The target was aryl-sulfate sulfotransferase from Labrys: MKSKVVKRSIVIAGHKTSVSLEDAFWETLKELAAKRDLTLSDVVAEIDATRAQGNLSSAIRLFVLENVRRG

The starting nanobody, numbered sequentially along its chain, was: QVQLQESGGGLVQAGGSLRLSCAASGTDVWFLGWGWYRQAPGKQREWVAGISWNGETKYADFVKGRFTISRDNAKNTVFLQMNSLKPEDTAVYYCNRLTGFGRVPGGPWGKGTQVTVSS

The predicted pose of the binder on its target:
């Protein structure tokens, strides 16, 4: 499991944005999206549009953590 | 893909209460944010309430504290408790994923559940 934070580009609602995530979180996020027949962009857009506070990368990590804890 | 089944609607007198339910298959409701929407005859579908993936809730201004959105992860169900109902709340109510507080997704849509509030 790699611990380095990697900056990645993603398109949300037609706009390019970047997130900085460790590979483990990025790969898990992709798995969660695929399991639900959603694109990575769809999941990230929904996380971004409904987050209360914090930056997008932090919101994604919390989303991944919550989903892993549930099982 | 995802299938949505709304229920709990009916005819109720002004001031009354109803509890709407949304059962979803093909996706876990607790995984994604969910919203309630409504459409009265001749009007555009509008957002009513939302609950985000992390549990934050928000409501359209017309709700004025009368409705409460909640979810039960064990039952894969989202609810809308509707109190102090008014005739202007008469509409078909729909659930769907939450694409942003205040936003209405393009689809897919279930059949909805009719709420009719008489004076």
């Amino acid at each position: 499991m790699k611990s380095k934070v990697v900056k990645r580009s993603i398109v949300i609602a037609g706009h390019k944005t970047s997130v900085s995530l460790e590979d483990a979180f990025w790969e898990t996020l992709k798995e969660l999206a695929a399991k639900r027949d959603l694109t990575l962009s769809d999941v990230v857009a929904e996380i971004d549009a409904t987050r209360a506070q914090g930056n997008l990368s932090s919101a994604i990590r919390l989303f991944v953590l919550e989903n892993v804890r549930r099982g | 893909q995802v299938q949505l089944q709304e229920s709990g609607g009916g005819l109720v007198q002004a001031g009354g209460s109803l509890r709407l339910s949304c059962a979803a298959s093909g996706t876990d409701v607790w995984f994604l944010g969910w919203g309630w929407y409504r459409q009265a005859p001749g009007k555009q579908r509008e957002w009513v309430a939302g609950i985000s993936w992390n549990g934050e809730t928000k409501y359209a201004d017309f709700v004025k504290g009368r409705f409460t959105i909640s979810r039960d992860n064990a039952k894969n169900t989202v609810f809308l408790q509707m109190n102090s109902l008014k005739p202007e709340d008469t509409a078909v109510y729909y659930c769907n994923r939450l694409t942003g507080f205040g936003r209405v997704p393009g689809g897919p849509w279930g059949k909805g559940t009719q709420v009719t509030v008489s004076s």

All structures and effects described here are a structural model's predictions, plausible but not verified by measurement.

Relative to the starting design, the variant with R97Y, L98A and G100F was predicted to bind worse. These CDR3 mutations removed a positive charge, shortened a leucine and added aromatic rings. Neither design could be placed reliably on the target, so contacts could not explain the difference, and the starting design remained the current lead.

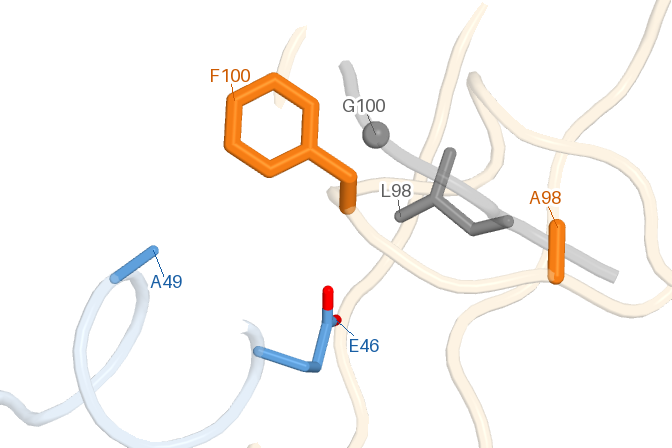
G100F and L98A near target Glu46 and Ala49, with the old binder laid onto the new pose, old side chains in gray, new ones in orange and target residues in blue. Only one of the repeated predictions is pictured each time, with dashes for its possible hydrogen bonds; a bond that most other predictions lack is treated as absent in the text.

According to the structural model, W30M with F101W increased binding, and this variant became the current lead. A defined pose emerged in which Met30 in CDR1 lay against target Arg70 and made a backbone hydrogen bond to it, while Trp101 in CDR3 rested on target Thr50. Flexible methionine may fit along the arginine better than a rigid indole, and the larger ring at 101 offers more packing surface, but the two effects were not separated.

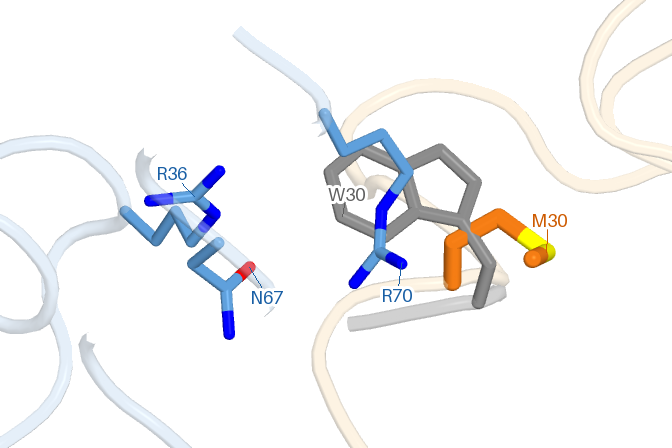
W30M beside target Arg36, Asn67 and Arg70.

The binding prediction for F31Q with R97I was a large loss. In the current lead, Phe31 in CDR1 nestled among target Leu32, Arg36, Leu38, Val43, Phe63 and Asn67, and binder Arg97 formed a salt bridge with target Glu46. The variant had no dependable pose, plausibly because a polar amide suits that largely hydrophobic patch poorly and isoleucine cannot pair with a carboxylate.

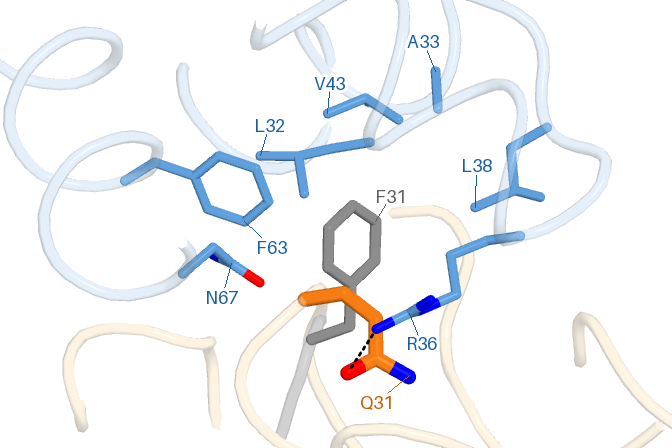
F31Q among target Leu32, Arg36, Leu38, Val43, Phe63 and Asn67.

In the presence of F31M, G33N and R97Q, modelled binding appeared greatly diminished. Methionine kept position 31 hydrophobic but lacked the ring, and glutamine lacked the charge that had paired with target Glu46. Gly33 in CDR1 had made a backbone hydrogen bond to the same glutamate, an approach that a side chain might hinder. No clear pose remained to distinguish these explanations.

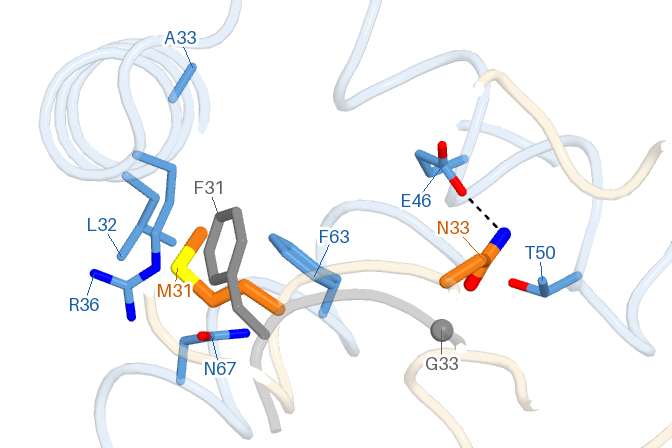
F31M and G33N with target Leu32, Arg36, Glu46, Thr50 and Phe63.

Versus the current lead, M30Q with G100Y was predicted to bind worse. Binder Met30 had lain along target Arg70, whereas Gly100 had only grazed target Ala49 and Thr50. A bulky tyrosine may have been hard to accommodate, or glutamine may have packed less well than methionine, but the variant's placement was too uncertain to tell.

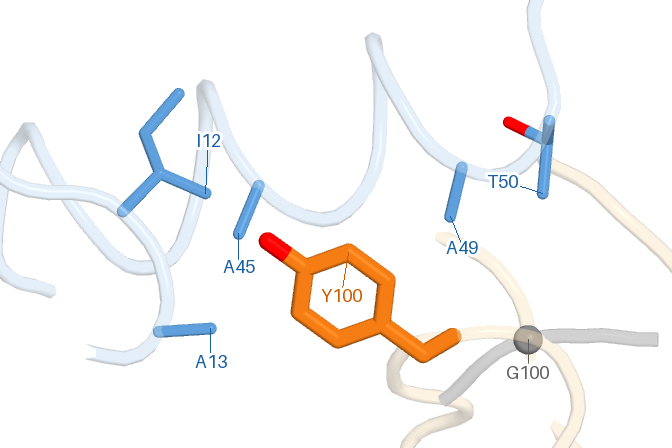
G100Y near target Ala45, Ala49 and Thr50.

All told, the variant with L32F, S52P and W53T was expected to bind far more weakly. Binder Leu32 in CDR1 had sat against target Glu46 and Phe63. In CDR2, Ser52 had brushed target Thr50, and Trp53 had covered target Ile47, Leu62 and Phe63. The pose became unreliable. Threonine is probably too small to cover that hydrophobic surface, although crowding by phenylalanine or a loop constrained by proline could also have contributed.

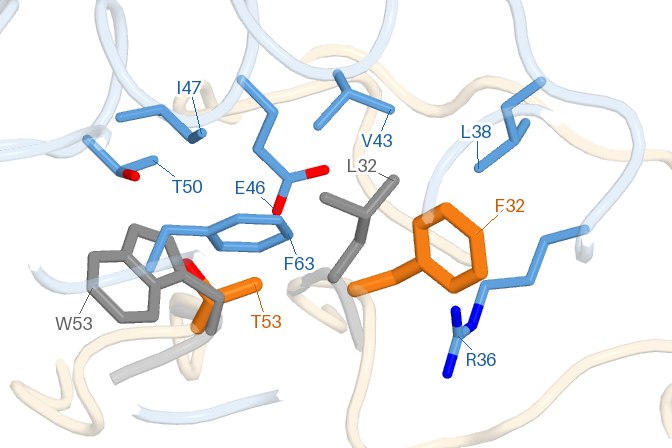
W53T and L32F, laid onto the earlier pose, near target Val43, Glu46, Ile47 and Phe63.

Relative to the current lead, S52A with T99K was predicted to bind better, and both mutations were carried forward. Binder Ala52 settled against target Thr50, which serine had only skimmed, suggesting that a small nonpolar group suits the threonine's methyl. In CDR3, Lys99 gave up a marginal contact with target Ala49 and found no consistent partner, so any contribution it made was unexplained.

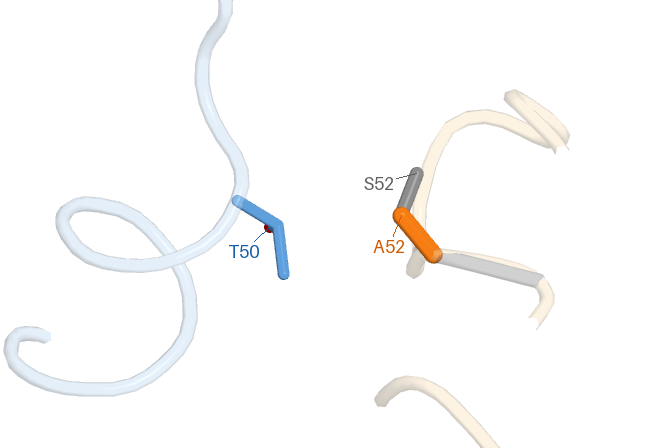
S52A beside target Thr50.

According to the structural model, E56N with G100V sharply decreased binding. Glu56 in CDR2 had made only glancing contact with target Thr50 and Ala52, as had binder Gly100 with target Ala49 and Thr50. The mutations removed a charge and restricted a flexible backbone position, and the variant could not be placed with confidence. Such faint contacts did not explain so large an effect.

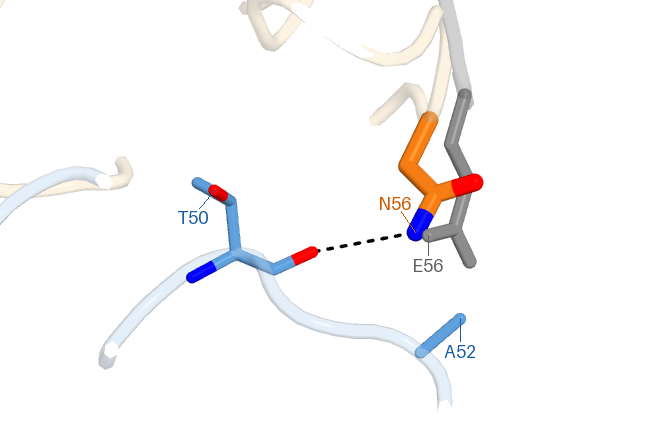
E56N near target Thr50 and Ala52.

The computed result for M30Q, W53L and L98N was a large loss of binding. Each replaced a packing residue: Met30 on target Arg70, Trp53 on target Ile47, Leu62 and Phe63, and Leu98 on target Thr50. Two polar amides and a leucine much smaller than tryptophan offered less nonpolar surface, which may explain why no settled pose was found.

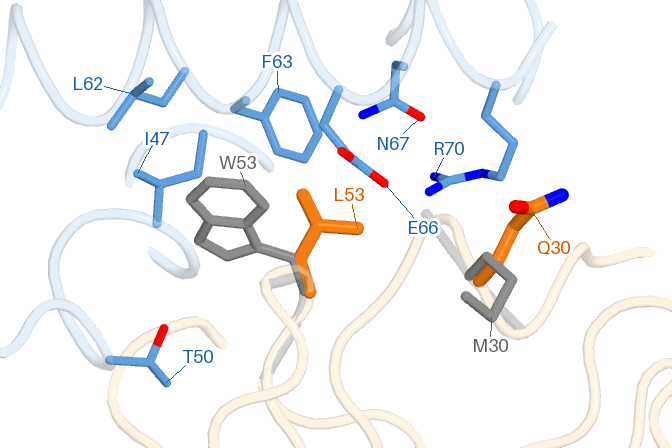
W53L and M30Q, laid onto the earlier pose, with target Ile47, Leu62, Phe63 and Arg70.

With D28F, L32I and G33D in CDR1, predicted binding appeared much diminished. Phenylalanine could not replace the salt bridge from Asp28 to target Arg36, and isoleucine changed the branching of the side chain against target Glu46 and Phe63. Asp33 put a negative charge where the backbone had bonded to target Glu46, so repulsion was plausible, although there was no trustworthy pose in which to check it.

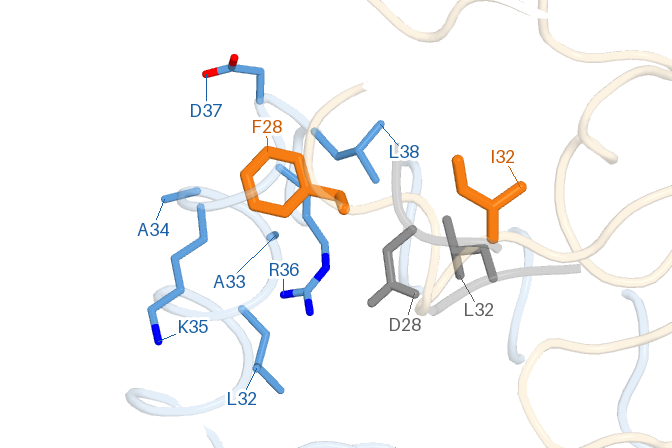
D28F and L32I, laid onto the earlier pose, near target Lys35, Arg36, Asp37 and Leu38.

Versus the current lead, F31Y with W53L was predicted to bind far worse. Both original residues had contacted target Phe63 and its hydrophobic neighbours, and without them the pose was undefined. Tyrosine adds a hydroxyl that can be costly to bury, while leucine lacks the broad face of an indole. Either could have been responsible, suggesting that this surface needs a close fit as well as hydrophobicity.

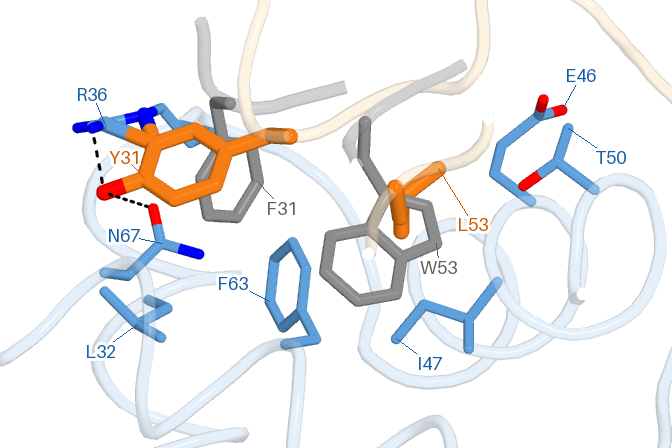
F31Y and W53L with target Leu32, Arg36, Ile47, Phe63 and Asn67.

Overall, the variant with F31I, G33R and G100H was expected to bind far more weakly. Isoleucine removed the flat ring from the patch around target Leu38 and Phe63, arginine added a long side chain beside target Glu46, and histidine added bulk near target Ala49. No reliable pose resulted, so a charge complementary to Glu46 at binder position 33 was not enough to offset these changes.

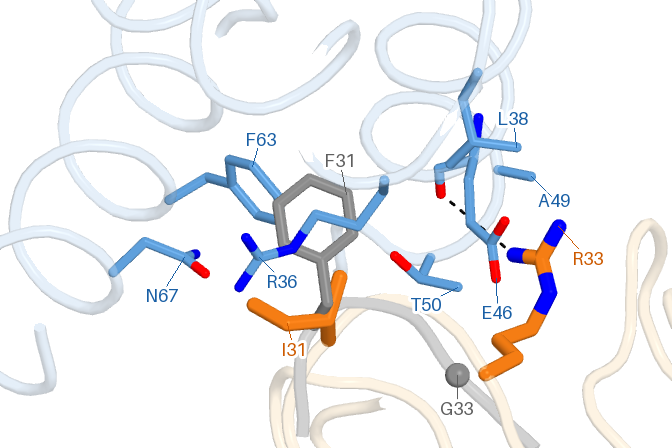
F31I and G33R with target Arg36, Leu38, Glu46, Thr50 and Phe63.

Relative to the current lead, the variant with N54D, E56N and G107D was predicted to bind better, and it took over as lead. In CDR2, Asp54 came into light contact with target Gln53, while Asn56 lost touch with target Thr50 and Ala52. Position 107 in CDR3 still had no regular partner. The clearer change was at target Glu46, which lost its hydrogen bond to the binder's Gly33 backbone but gained packing from Lys99 and salt bridges with Lys99 and Arg97, the latter having lapsed in the previous lead. The benefit may therefore have been indirect. E56N had earlier been part of a large loss, so its effect could not be read from either variant alone.

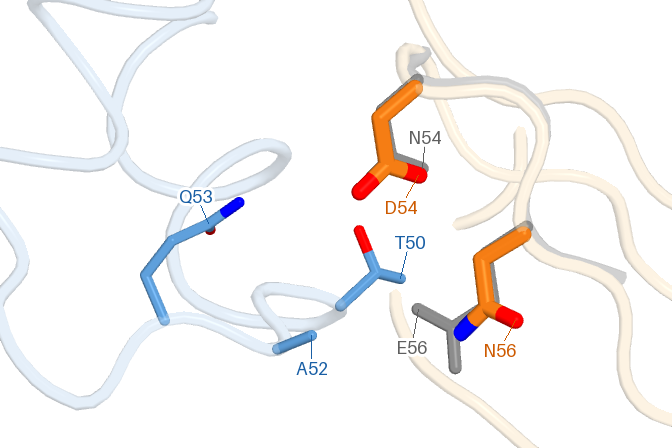
E56N and N54D near target Thr50, Ala52 and Gln53.

According to the structural model, R97S with L98E greatly decreased binding. Ser97 lost the salt bridge to target Glu46 and made no lasting contact in its place. Glu98 still lay against target Thr50, as leucine had. Removing a positive charge and adding a negative one probably made CDR3 a poor electrostatic match for the target glutamate.

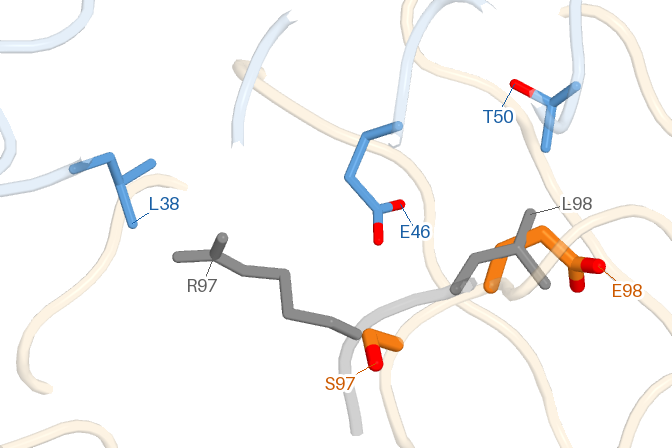
L98E and R97S with target Leu38, Glu46 and Thr50.

The binding prediction for M30T, L98M and K99Q was a loss. Thr30 kept the packing and backbone hydrogen bond to target Arg70 and added further hydrogen bonding, while the binder's Gly100 backbone bonded to target Glu46. However, Met98 only brushed target Glu46 and Thr50, positions 97 and 99 lost their salt bridges to that glutamate, and binder Trp53 came away from target Ile47. The new hydrogen bonds apparently did not make up for the lost charge pairing and packing.

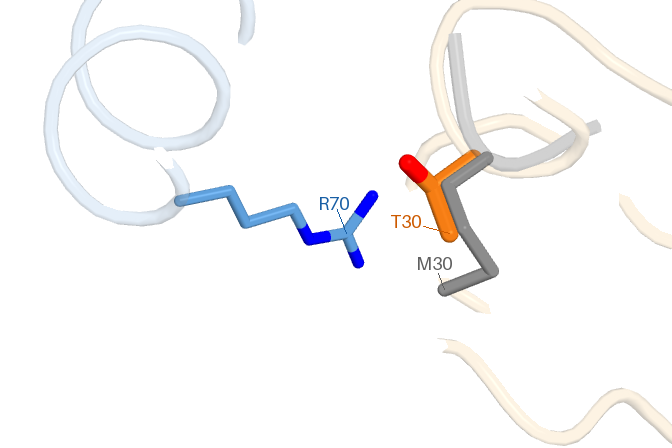
M30T beside target Arg70.

In the presence of D28V, L32I and G33L, computed binding appeared severely diminished. Val28 traded the salt bridge with target Arg36 for a backbone hydrogen bond to target Arg70. Ile32 stayed against target Glu46 and Phe63, and Leu33 reached target Thr50, but the pose shifted. Binder Val29 now met target Lys35 and Arg36, the Met30 backbone switched from Arg70 to Arg36, and Phe31 lost its packing against target Leu32 and Arg36. The added contacts seem to have come at the cost of unseating CDR1.

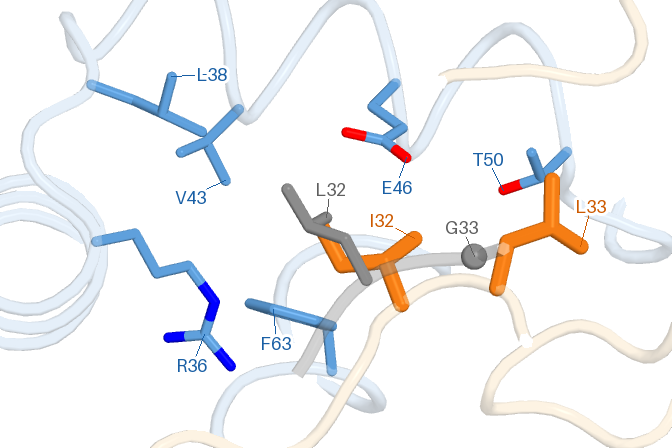
L32I and G33L with target Val43, Glu46, Thr50 and Phe63.

Versus the current lead, the variant with G100V, R103K and G106K was predicted to bind better, and these CDR3 mutations were kept. Val100 merely grazed target Ala49 and Thr50, as glycine had, and positions 103 and 106 had no persistent target contact before or after. Elsewhere, binder Gly33 regained its backbone hydrogen bond to target Glu46, and Trp53 extended onto target Gln53 and Ala59. Binder Phe31, Leu98 and Lys99 lost packing against target Val43, Thr50 and Glu46, respectively. The mutated residues' own contacts did not explain the gain, which may reflect a small resettling of the loops. Valine at 100, earlier part of a large loss, was tolerated in this setting.

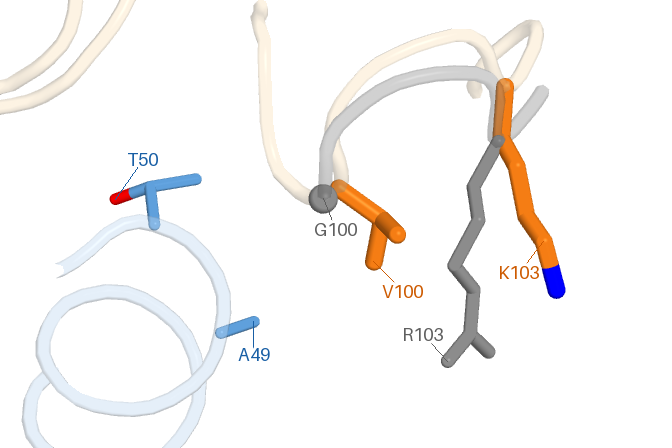
G100V and R103K with target Ala49 and Thr50.

All told, the variant with L32N, L98S and V100Y was expected to bind far more weakly. Binder Leu32 had rested against target Val43, Glu46 and Phe63, whereas Leu98 and Val100 had made only marginal contacts. The variant had no well-defined pose. A polar asparagine on that mostly nonpolar surface was a plausible cause, though the serine or the bulky tyrosine may have contributed.

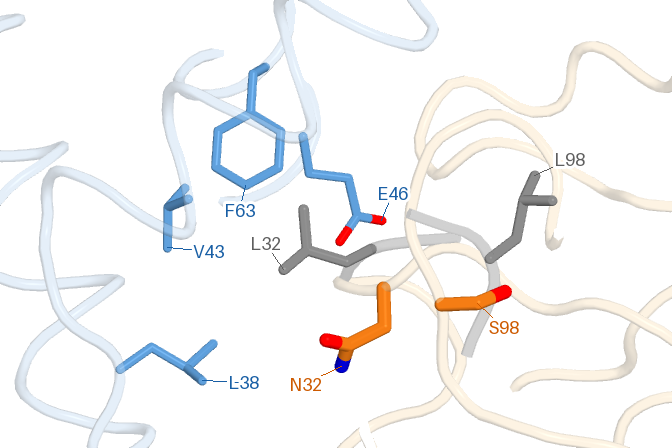
L32N and L98S, laid onto the earlier pose, near target Leu38, Val43, Glu46 and Phe63.

The best design overall carried W30M, S52A, N54D, E56N, T99K, G100V, F101W, R103K, G106K and G107D. It had a confidently modelled interface and was predicted to bind far better than the starting nanobody.

Its sequence was: QVQLQESGGGLVQAGGSLRLSCAASGTDVMFLGWGWYRQAPGKQREWVAGIAWDGNTKYADFVKGRFTISRDNAKNTVFLQMNSLKPEDTAVYYCNRLKVWGKVPKDPWGKGTQVTVSS

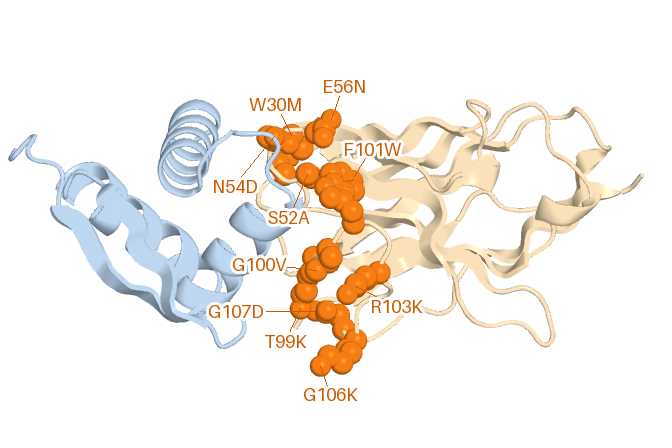
The whole final complex, with the target in pale blue, the binder in pale orange and side chains that differ from the start as orange spheres.

Taken together, the predictions favored a binder that covers the hydrophobic surface around target Phe63 with phenylalanine at 31, leucine at 32 and tryptophan at 53. Around this core they favored complementary charges, with Asp28 paired to target Arg36 and Arg97 to target Glu46, and a glycine at 33 whose backbone could reach that glutamate. At the edges, Met30 lay along target Arg70, Trp101 rested on target Thr50, and Asp54 hydrogen-bonded to target Gln53.

The changes to avoid were smaller or more polar residues in the core, any of the side chains tried at 33, loss of the charge at 28 or 97, and aromatic rings at 100. Extra contacts elsewhere did not appear to compensate for disturbing the core or its salt bridges. Because every variant combined several mutations, these preferences remain inferences from recurring patterns in the predictions.